The target is a DUF2007 domain-containing protein from Gammaproteobacteria.

Target sequence: MKKVFTHQNSLIVGNARNLLQEQGIATELRNEFASSAMGETAPLETWPELWVGDADYARAREILNTALVAADAADWTCGSCGETNGGAFECCWHCEAPRPGA

Starting minibinder sequence: SGEEMRFRREFQELQDILREHQREFDRIVAMKRAGGDPGEVRRKFQKLLRDAKALMRKFLELRAKYPRFAREVSIIMFVLHDLMMMVIRHLQ

In silico complex, binder last:
Amino acid sequence: MKKVFTHQNSLIVGNARNLLQEQGIATELRNEFASSAMGETAPLETWPELWVGDADYARAREILNTALVAADAADWTCGSCGETNGGAFECCWHCEAPRPGA
Amino acid sequence: SGEEMRFRREFQELQDILREHQREFDRIVAMKRAGGDPGEVRRKFQKLLRDAKALMRKFLELRAKYPRFAREVSIIMFVLHDLMMMVIRHLQ
């Protein structure tokens, strides 16, 4: 198995796990409780870690890299309900209308 | 600073709610896999989606209140939105 992702914030590691599991990639979460006991300044080796089988590593890496890049995109306004959406949102969080021009 | 301390407290509160929503998602998926009543599974996913939308509005308000920290909030808003997409996929 190989470590594919780690982050100090467990929400971000949990999101990465969910992204991979929805694509049918088996995952192992390590250190899932260590950093919560130590707070935001925990040493790197206590951060939650996401591990995958060696055969899945390259595909898993690509999925996670694509998601991280999308998070930097500019906000957009929904044409149907007027709500503000983050740039990575593929549909409106409020009314579920698809992102324009996607 | 006082602004940063207030932001960290308010942001932590919303993140704790998101952590509970992630746990609820896992519980509903486990119930579905164990052959739970499809109607109850659907109702729980629908409730989770409503709660997630209410939480997204709170993150948007927090981001507007503390523009200095907006990028950090936006990252967590993506985490929440991705959870919502997974819920919607289960409802289709």
């Amino acid at each position: 198995m190989k470590k594919v992702f780690t982050h100090q914030n467990s929400l971000i590691v949990g999101n990465a796990r969910n992204l991979l599991q929805e694509q049918g990639i088996a995952t192992e979460l390590r250190n899932e409780f260590a950093s919560s006991a130590m707070g935001e300044t925990a040493p790197l080796e206590t951060w939650p870690e996401l591990w995958v089988g060696d055969a899945d590593y390259a595909r898993a890496r690509e999925i996670l890299n694509t998601a991280l890049v999308a998070a930097d995109a500019a906000d957009w306004t929904c044409g149907s309900c007027g709500e503000t959406n983050g740039g990575a949102f593929e549909c409106c969080w409020h009314c579920e209308a698809p992102r324009p021009g996607a | 600073s006082g602004e940063e301390m207030r932001f960290r407290r308010e942001f932590q509160e919303l993140q704790d709610i998101l952590r509970e929503h992630q746990r609820e998602f896992d519980r509903i998926v486990a119930m579905k896999r164990a052959g739970g009543d499809p109607g109850e599974v659907r109702r729980k996913f629908q409730k989770l989606l409503r709660d997630a939308k209410a939480l997204m509005r709170k993150f948007l308000e927090l981001r507007a209140k503390y523009p200095r920290f907006a990028r950090e909030v936006s990252i967590i808003m993506f985490v929440l939105h991705d959870l919502m997409m997974m819920v919607i996929r289960h409802l289709q």

All structures here are computer models, and their binding effects are predicted rather than measured.

## Candidate 1: D26Q

D26, on binder helix 1, forms a salt bridge with target R17. Swapped into the starting design, D26Q boosts predicted binding and becomes the current lead. Glutamine hydrogen-bonds to target N18 and Q21, while binder Q22 gains contact with target G14, and binder F25 with target N18 and E22. The neutral amide may let this helix settle closer.

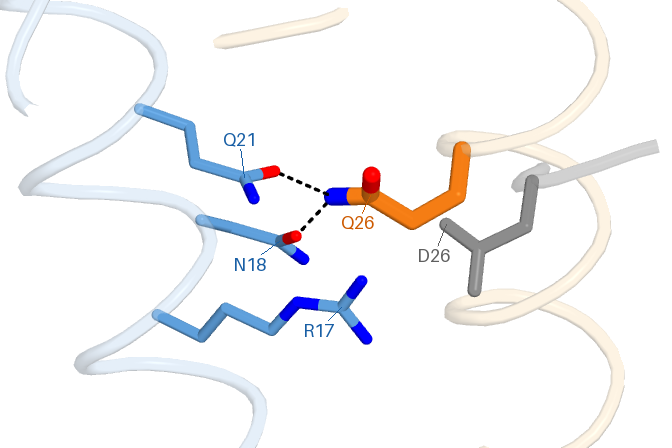
D26Q near target R17, N18 and Q21, with the old side chain gray, the new one orange and target residues blue. Here and below, any dashes link polar atoms that lie close in one sampled model; only those that persist from model to model count as bonds in the text.

## Candidate 2: H81L

H81, on binder helix 3, rests against target F89 and W93 and hydrogen-bonds to the C91 backbone. With H81L, predicted affinity falls far below the current lead's. Leucine still meets both aromatic residues but loses the hydrogen bond. Either that bond or histidine's flat ring may matter.

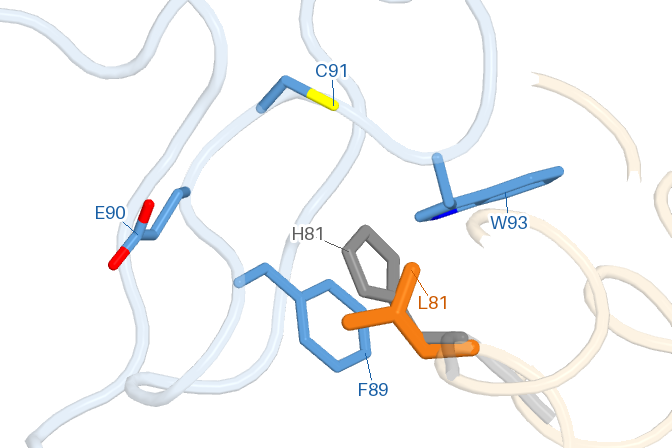
H81L with target F89, E90, C91 and W93.

## Candidate 3: L18E and L49A

Binder L18 (helix 1) touches target L11, and L49 (helix 2) only grazes target E96. Relative to the current lead, the pair leaves the modelled association about unchanged and is not kept. Glutamate still reaches L11, perhaps through its methylene groups. Binder K53 loses its salt bridge to E96 at no evident cost.

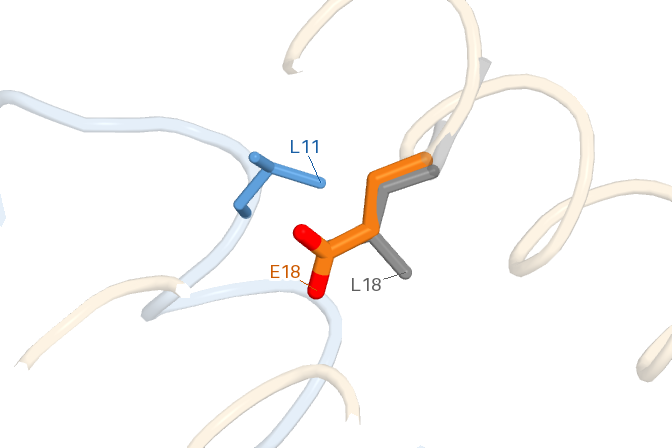
L18E beside target L11.

## Candidate 4: Q15V and H81L

Binder Q15 (helix 1) hydrogen-bonds to target N9 and touches L11, while H81 engages target F89, C91 and W93. Swapped into the current lead, these replacements severely impair predicted binding. The binder cannot be placed reliably, so contacts offer no explanation. H81L is damaging alone, leaving the effect of Q15V unknown.

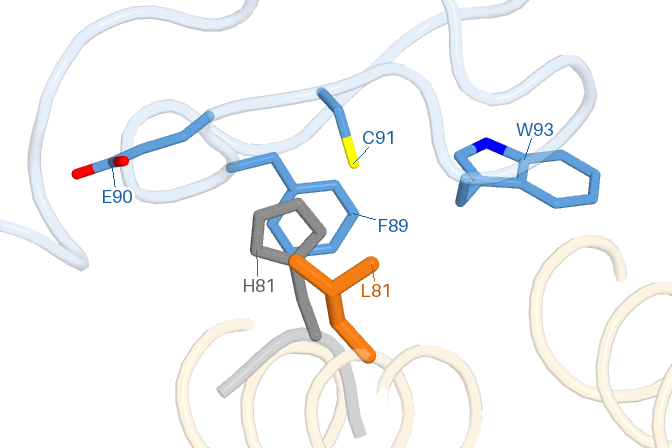
H81L among target F89, E90, C91 and W93.

## Candidate 5: Q22N and M86I

Binder Q22 (helix 1) contacts target L11 and G14, bonding to the L11 backbone. M86 (helix 3) lies against target N18, L19 and E22. The variant's computed affinity roughly matches the current lead, which stays. Asparagine bonds to N18 instead, and isoleucine keeps N18 and E22, so gains and losses may balance.

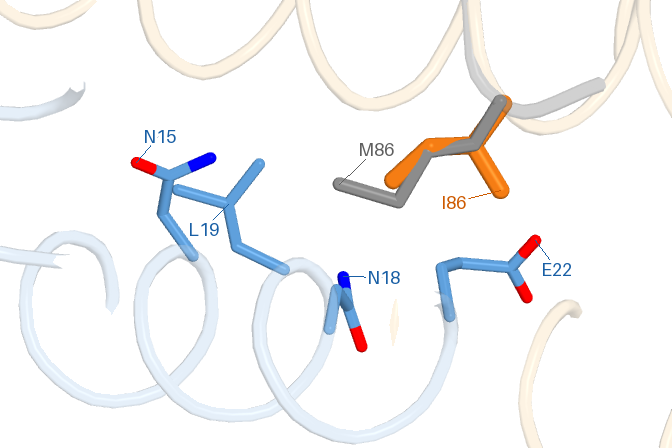
M86I with target N15, N18, L19 and E22.

## Candidate 6: F78D and I88R

On binder helix 3, F78 touches target A88 and F89, and I88 touches target E96. Together, the replacements strengthen the predicted association, and both join the current lead. Aspartate makes little contact. Arginine forms a salt bridge with E96 and bonds to the backbone of target C92 and W93, while binder R89 gains a bridge to target E22. Either the new polar contacts or the removal of a bulky ring could be responsible.

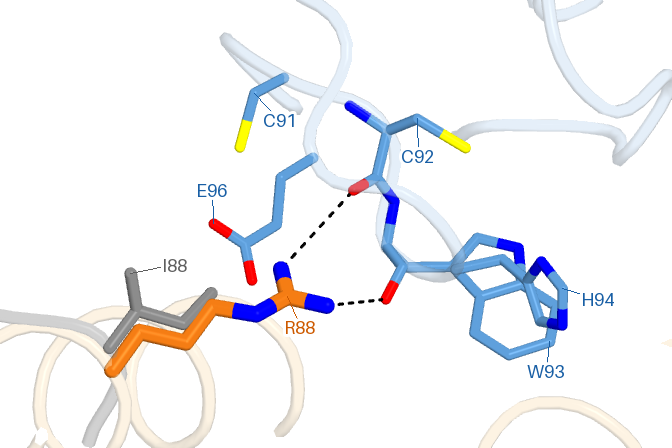
I88R with target C92, W93, H94 and E96.

## Candidate 7: R19E and H81F

Binder R19 (helix 1) bonds to target S10 and touches L11, and H81 bonds to the target C91 backbone. Swapped in together, the replacements hardly alter predicted binding and are set aside. Glutamate retains L11, and phenylalanine lies against target F89, C91 and W93 without the hydrogen bond. Given leucine's result, a ring seems more important at 81 than that bond.

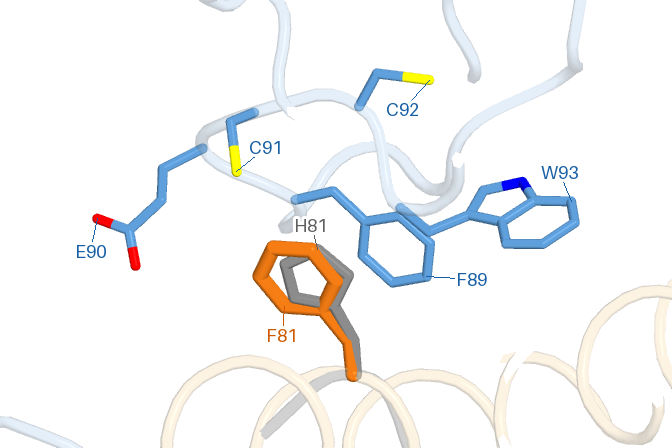
H81F with target F89, C91 and W93.

## Candidate 8: R88A

Binder R88 engages target E96 and the C92 and W93 backbone. With R88A, expected affinity is about level with the current lead, which keeps arginine. Alanine only brushes E96, so arginine's polar network appears dispensable. This points toward F78D as the source of the earlier gain.

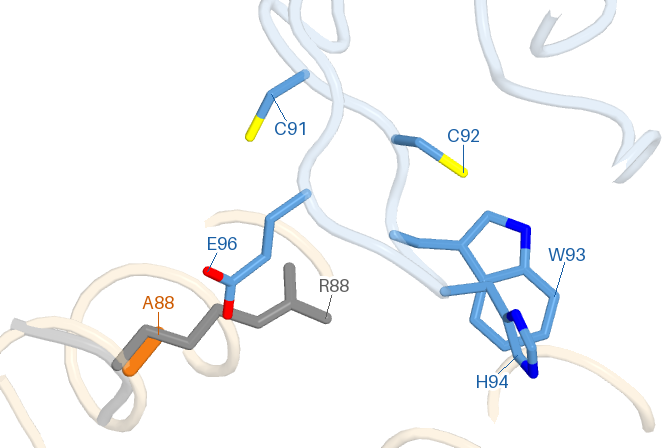
R88A with target C92, W93, H94 and E96.

## Candidate 9: R57D and R88L

Binder R57 (helix 2) forms a salt bridge with target E83 and leans on W93, while R88 pairs with target E96. Relative to the current lead, the replacements greatly weaken the modelled association. Aspartate puts negative charge beside E83, leucine keeps only nonpolar contact with E96, and binder H81 loses its backbone bond. Since alanine is tolerated at 88, repulsion at 57 is the likelier cause, though it is not tested alone.

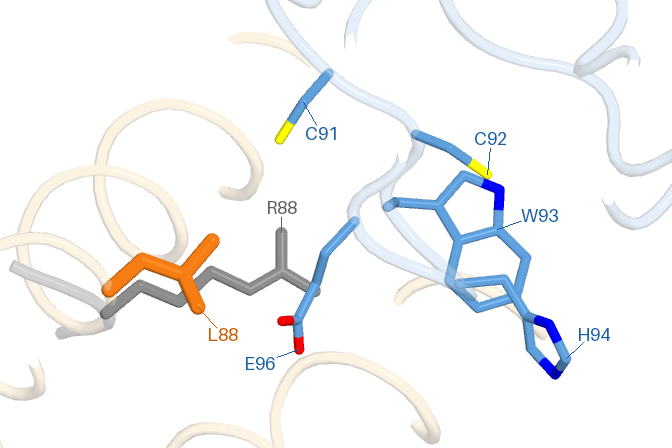
R88L with target C92, W93, H94 and E96.

## Candidate 10: D78W and M85R

On binder helix 3, D78 skims target A88 and F89, and M85 touches target C91. Introduced into the current lead, the pair sharply impairs predicted binding. Tryptophan contacts target A67, L68, A88 and F89, and arginine still meets C91. These contacts do not explain the loss, which might reflect bulk at 78 or charge at 85.

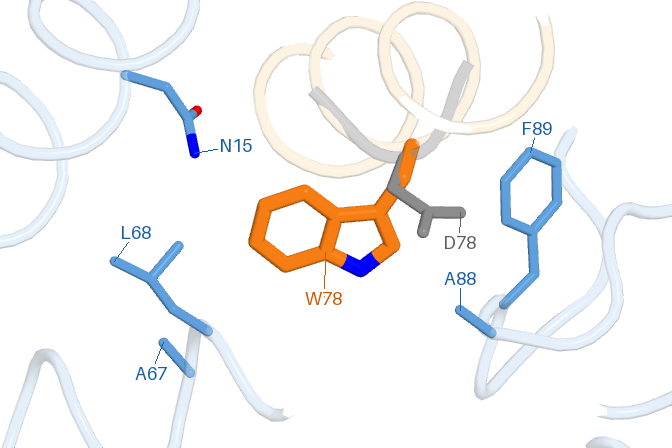
D78W with target A67, L68, A88 and F89.

## Candidate 11: K53L and M84L

Binder K53 (helix 2) lies along target W93 and H94, bonding to the H94 backbone, and binder M84 (helix 3) also touches W93. The variant's computed affinity is similar to the current lead's, and it is not adopted. L53 keeps the W93 contact while L84 nearly loses it, suggesting that neither original side chain is essential.

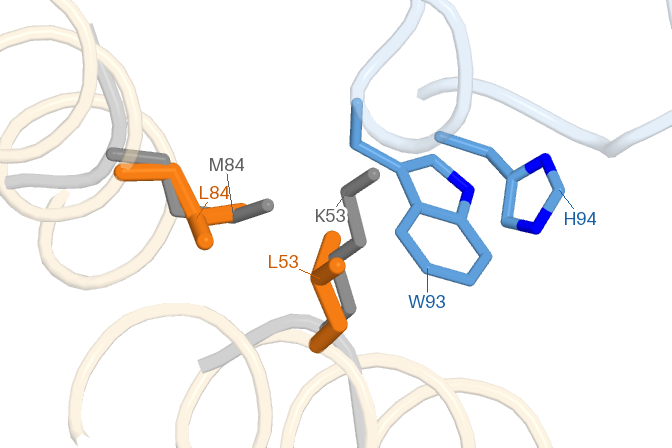
K53L and M84L with target W93 and H94.

## Candidate 12: F25T and M84Y

Binder F25 (helix 1) covers target N18 and E22, and M84 meets target W93. Relative to the current lead, this pair weakens the predicted association. Threonine makes no lasting contact, and tyrosine leaves W93 to bond with target E96. Binder Q26 also loses its bond to target Q21. Reduced packing at either site could account for the decline.

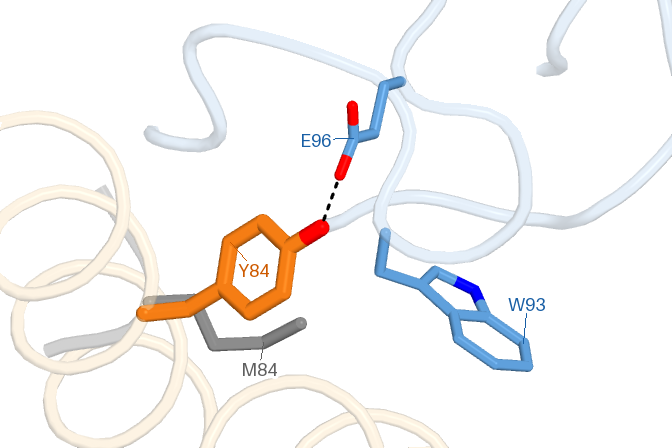
M84Y with target W93 and E96.

## Candidate 13: I75Q

I75, on binder helix 3, scarcely reaches target I12. Swapped into the current lead, I75Q leaves predicted binding much the same and is not kept. Glutamine contacts I12, and binder I76 shifts from target L11 to I12. This lightly engaged position seems able to accept a polar side chain.

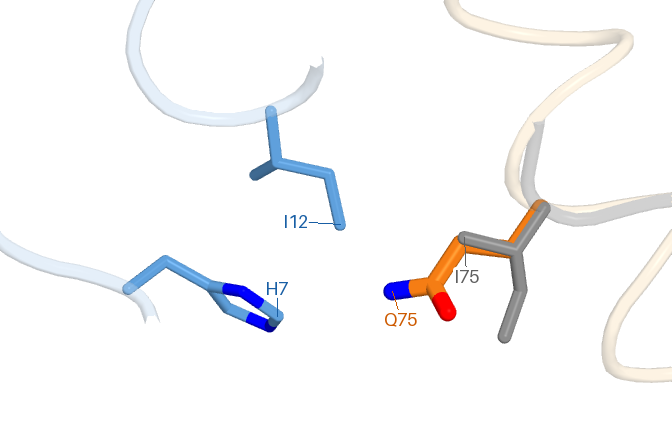
I75Q with target H7 and I12.

## Candidate 14: Q26D

Binder Q26 bonds to target N18 and Q21. With the original aspartate restored, predicted affinity roughly matches the current lead, which retains glutamine. The salt bridge to target R17 returns. Contacts do not explain why reversing an earlier gain costs so little, so glutamine's advantage is uncertain and may depend on the surrounding sequence.

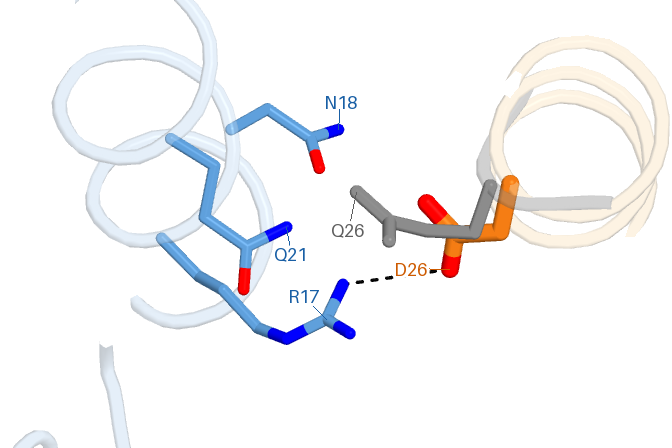
Q26D with target R17, N18 and Q21.

## Candidate 15: H81W and M86I

Binder H81 engages target F89, C91 and W93, and M86 meets target N18, L19 and E22. The replacements make little difference to the modelled association, and the current lead stands. Tryptophan spreads across target F89, E90, C91 and W93, while isoleucine again gives up L19. This supports a preference for an aromatic ring at 81, with some latitude in size.

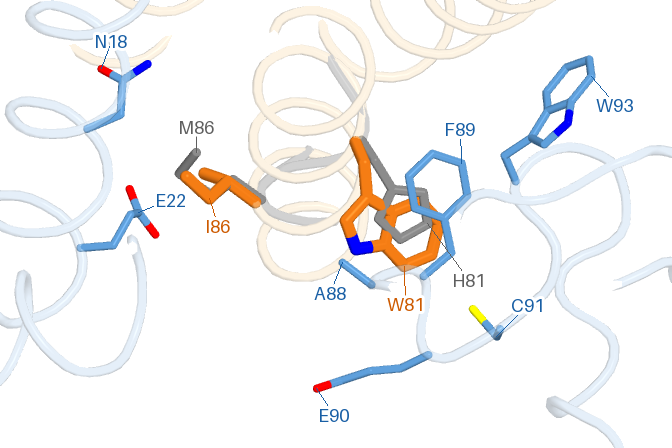
H81W and M86I with target N18, E22, F89, E90, C91 and W93.

## Candidate 16: D78K and R88I

Binder D78 lightly touches target A88 and F89, and binder R88 bonds to target C92, W93 and E96. Placed in the current lead, the pair has little effect on predicted binding and is not retained. Lysine touches target A88 and bonds to the A67 backbone. Isoleucine contacts E96, and binder K53 regains its bridge there. The earlier gain survives with the original residue at 88, suggesting that it comes from removing phenylalanine at 78.

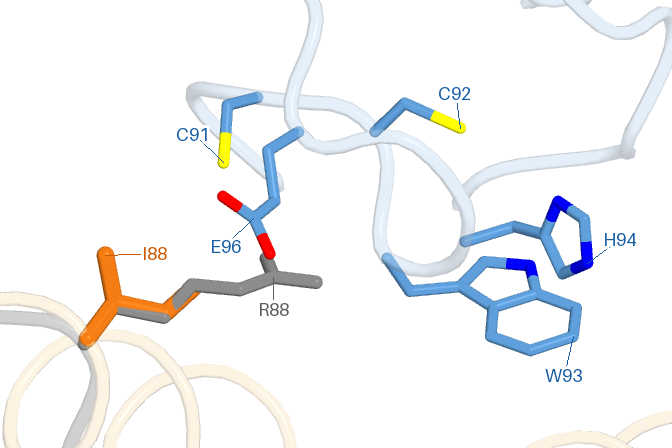
R88I with target C92, W93, H94 and E96.

## Candidate 17: F25Y and Q26G

Binder F25 rests on target N18 and E22, and Q26 bonds to target N18 and Q21. The variant's expected affinity decreases relative to the current lead. Tyrosine keeps N18 and bonds to E22, but glycine has no stable contact. Lost hydrogen bonds and glycine's poor helix propensity are plausible causes, although tyrosine may contribute.

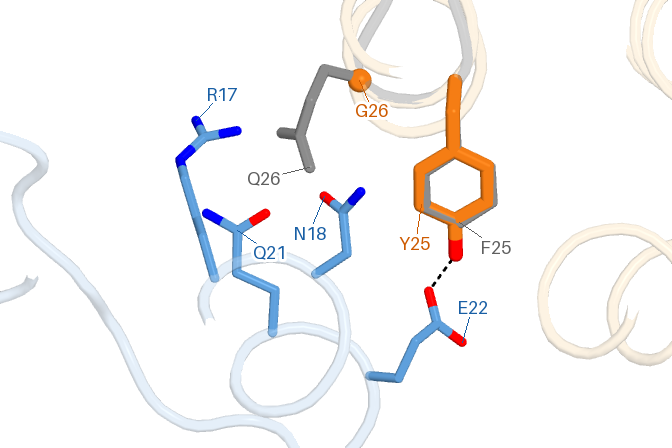
F25Y and Q26G with target R17, N18, Q21 and E22.

## What the predictions favor

The best design is candidate 6, carrying D26Q, F78D and I88R. It is predicted to bind far better than the starting design, with a confidently modelled interface.

Final sequence: SGEEMRFRREFQELQDILREHQREFQRIVAMKRAGGDPGEVRRKFQKLLRDAKALMRKFLELRAKYPRFAREVSIIMDVLHDLMMMVRRHLQ

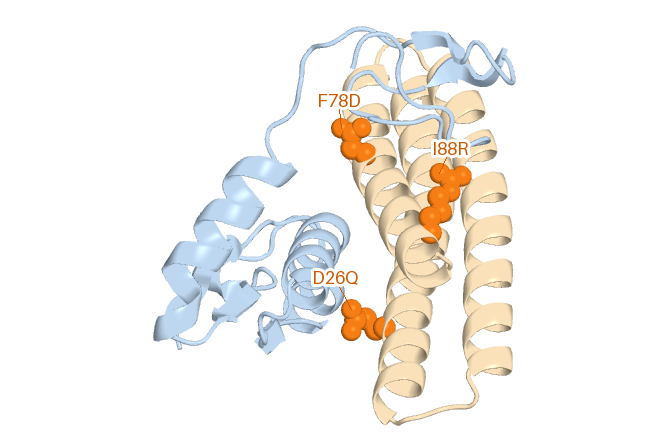
The final complex, with the target pale blue, the binder pale orange and the side chains changed from the start as orange spheres.

The modelled interface rests on two main target surfaces. Around the loop bearing target F89, C91 and W93, the predictions favor a ring at binder 81: histidine, or phenylalanine or tryptophan in the pairs tried. They also appear to favor a positive residue at 57, facing target E83. Binder M56, L60, M77, M84 and M85 supply nonpolar contact nearby, though none is tested alone.

Along the target helix from L11 to E22, paired replacements suggest keeping a large hydrophobic side chain at binder 25 and a polar one at 26. Binder positions 18, 19, 22, 53, 75 and 86 accept the alternatives tried, and 88 does not need arginine.

At binder 78, the predictions favor a charged side chain of either sign over a large aromatic one. They argue most clearly against leucine at 81. On paired evidence only, they also discourage aspartate at 57, tryptophan at 78 with arginine at 85, threonine at 25 with tyrosine at 84, and glycine at 26.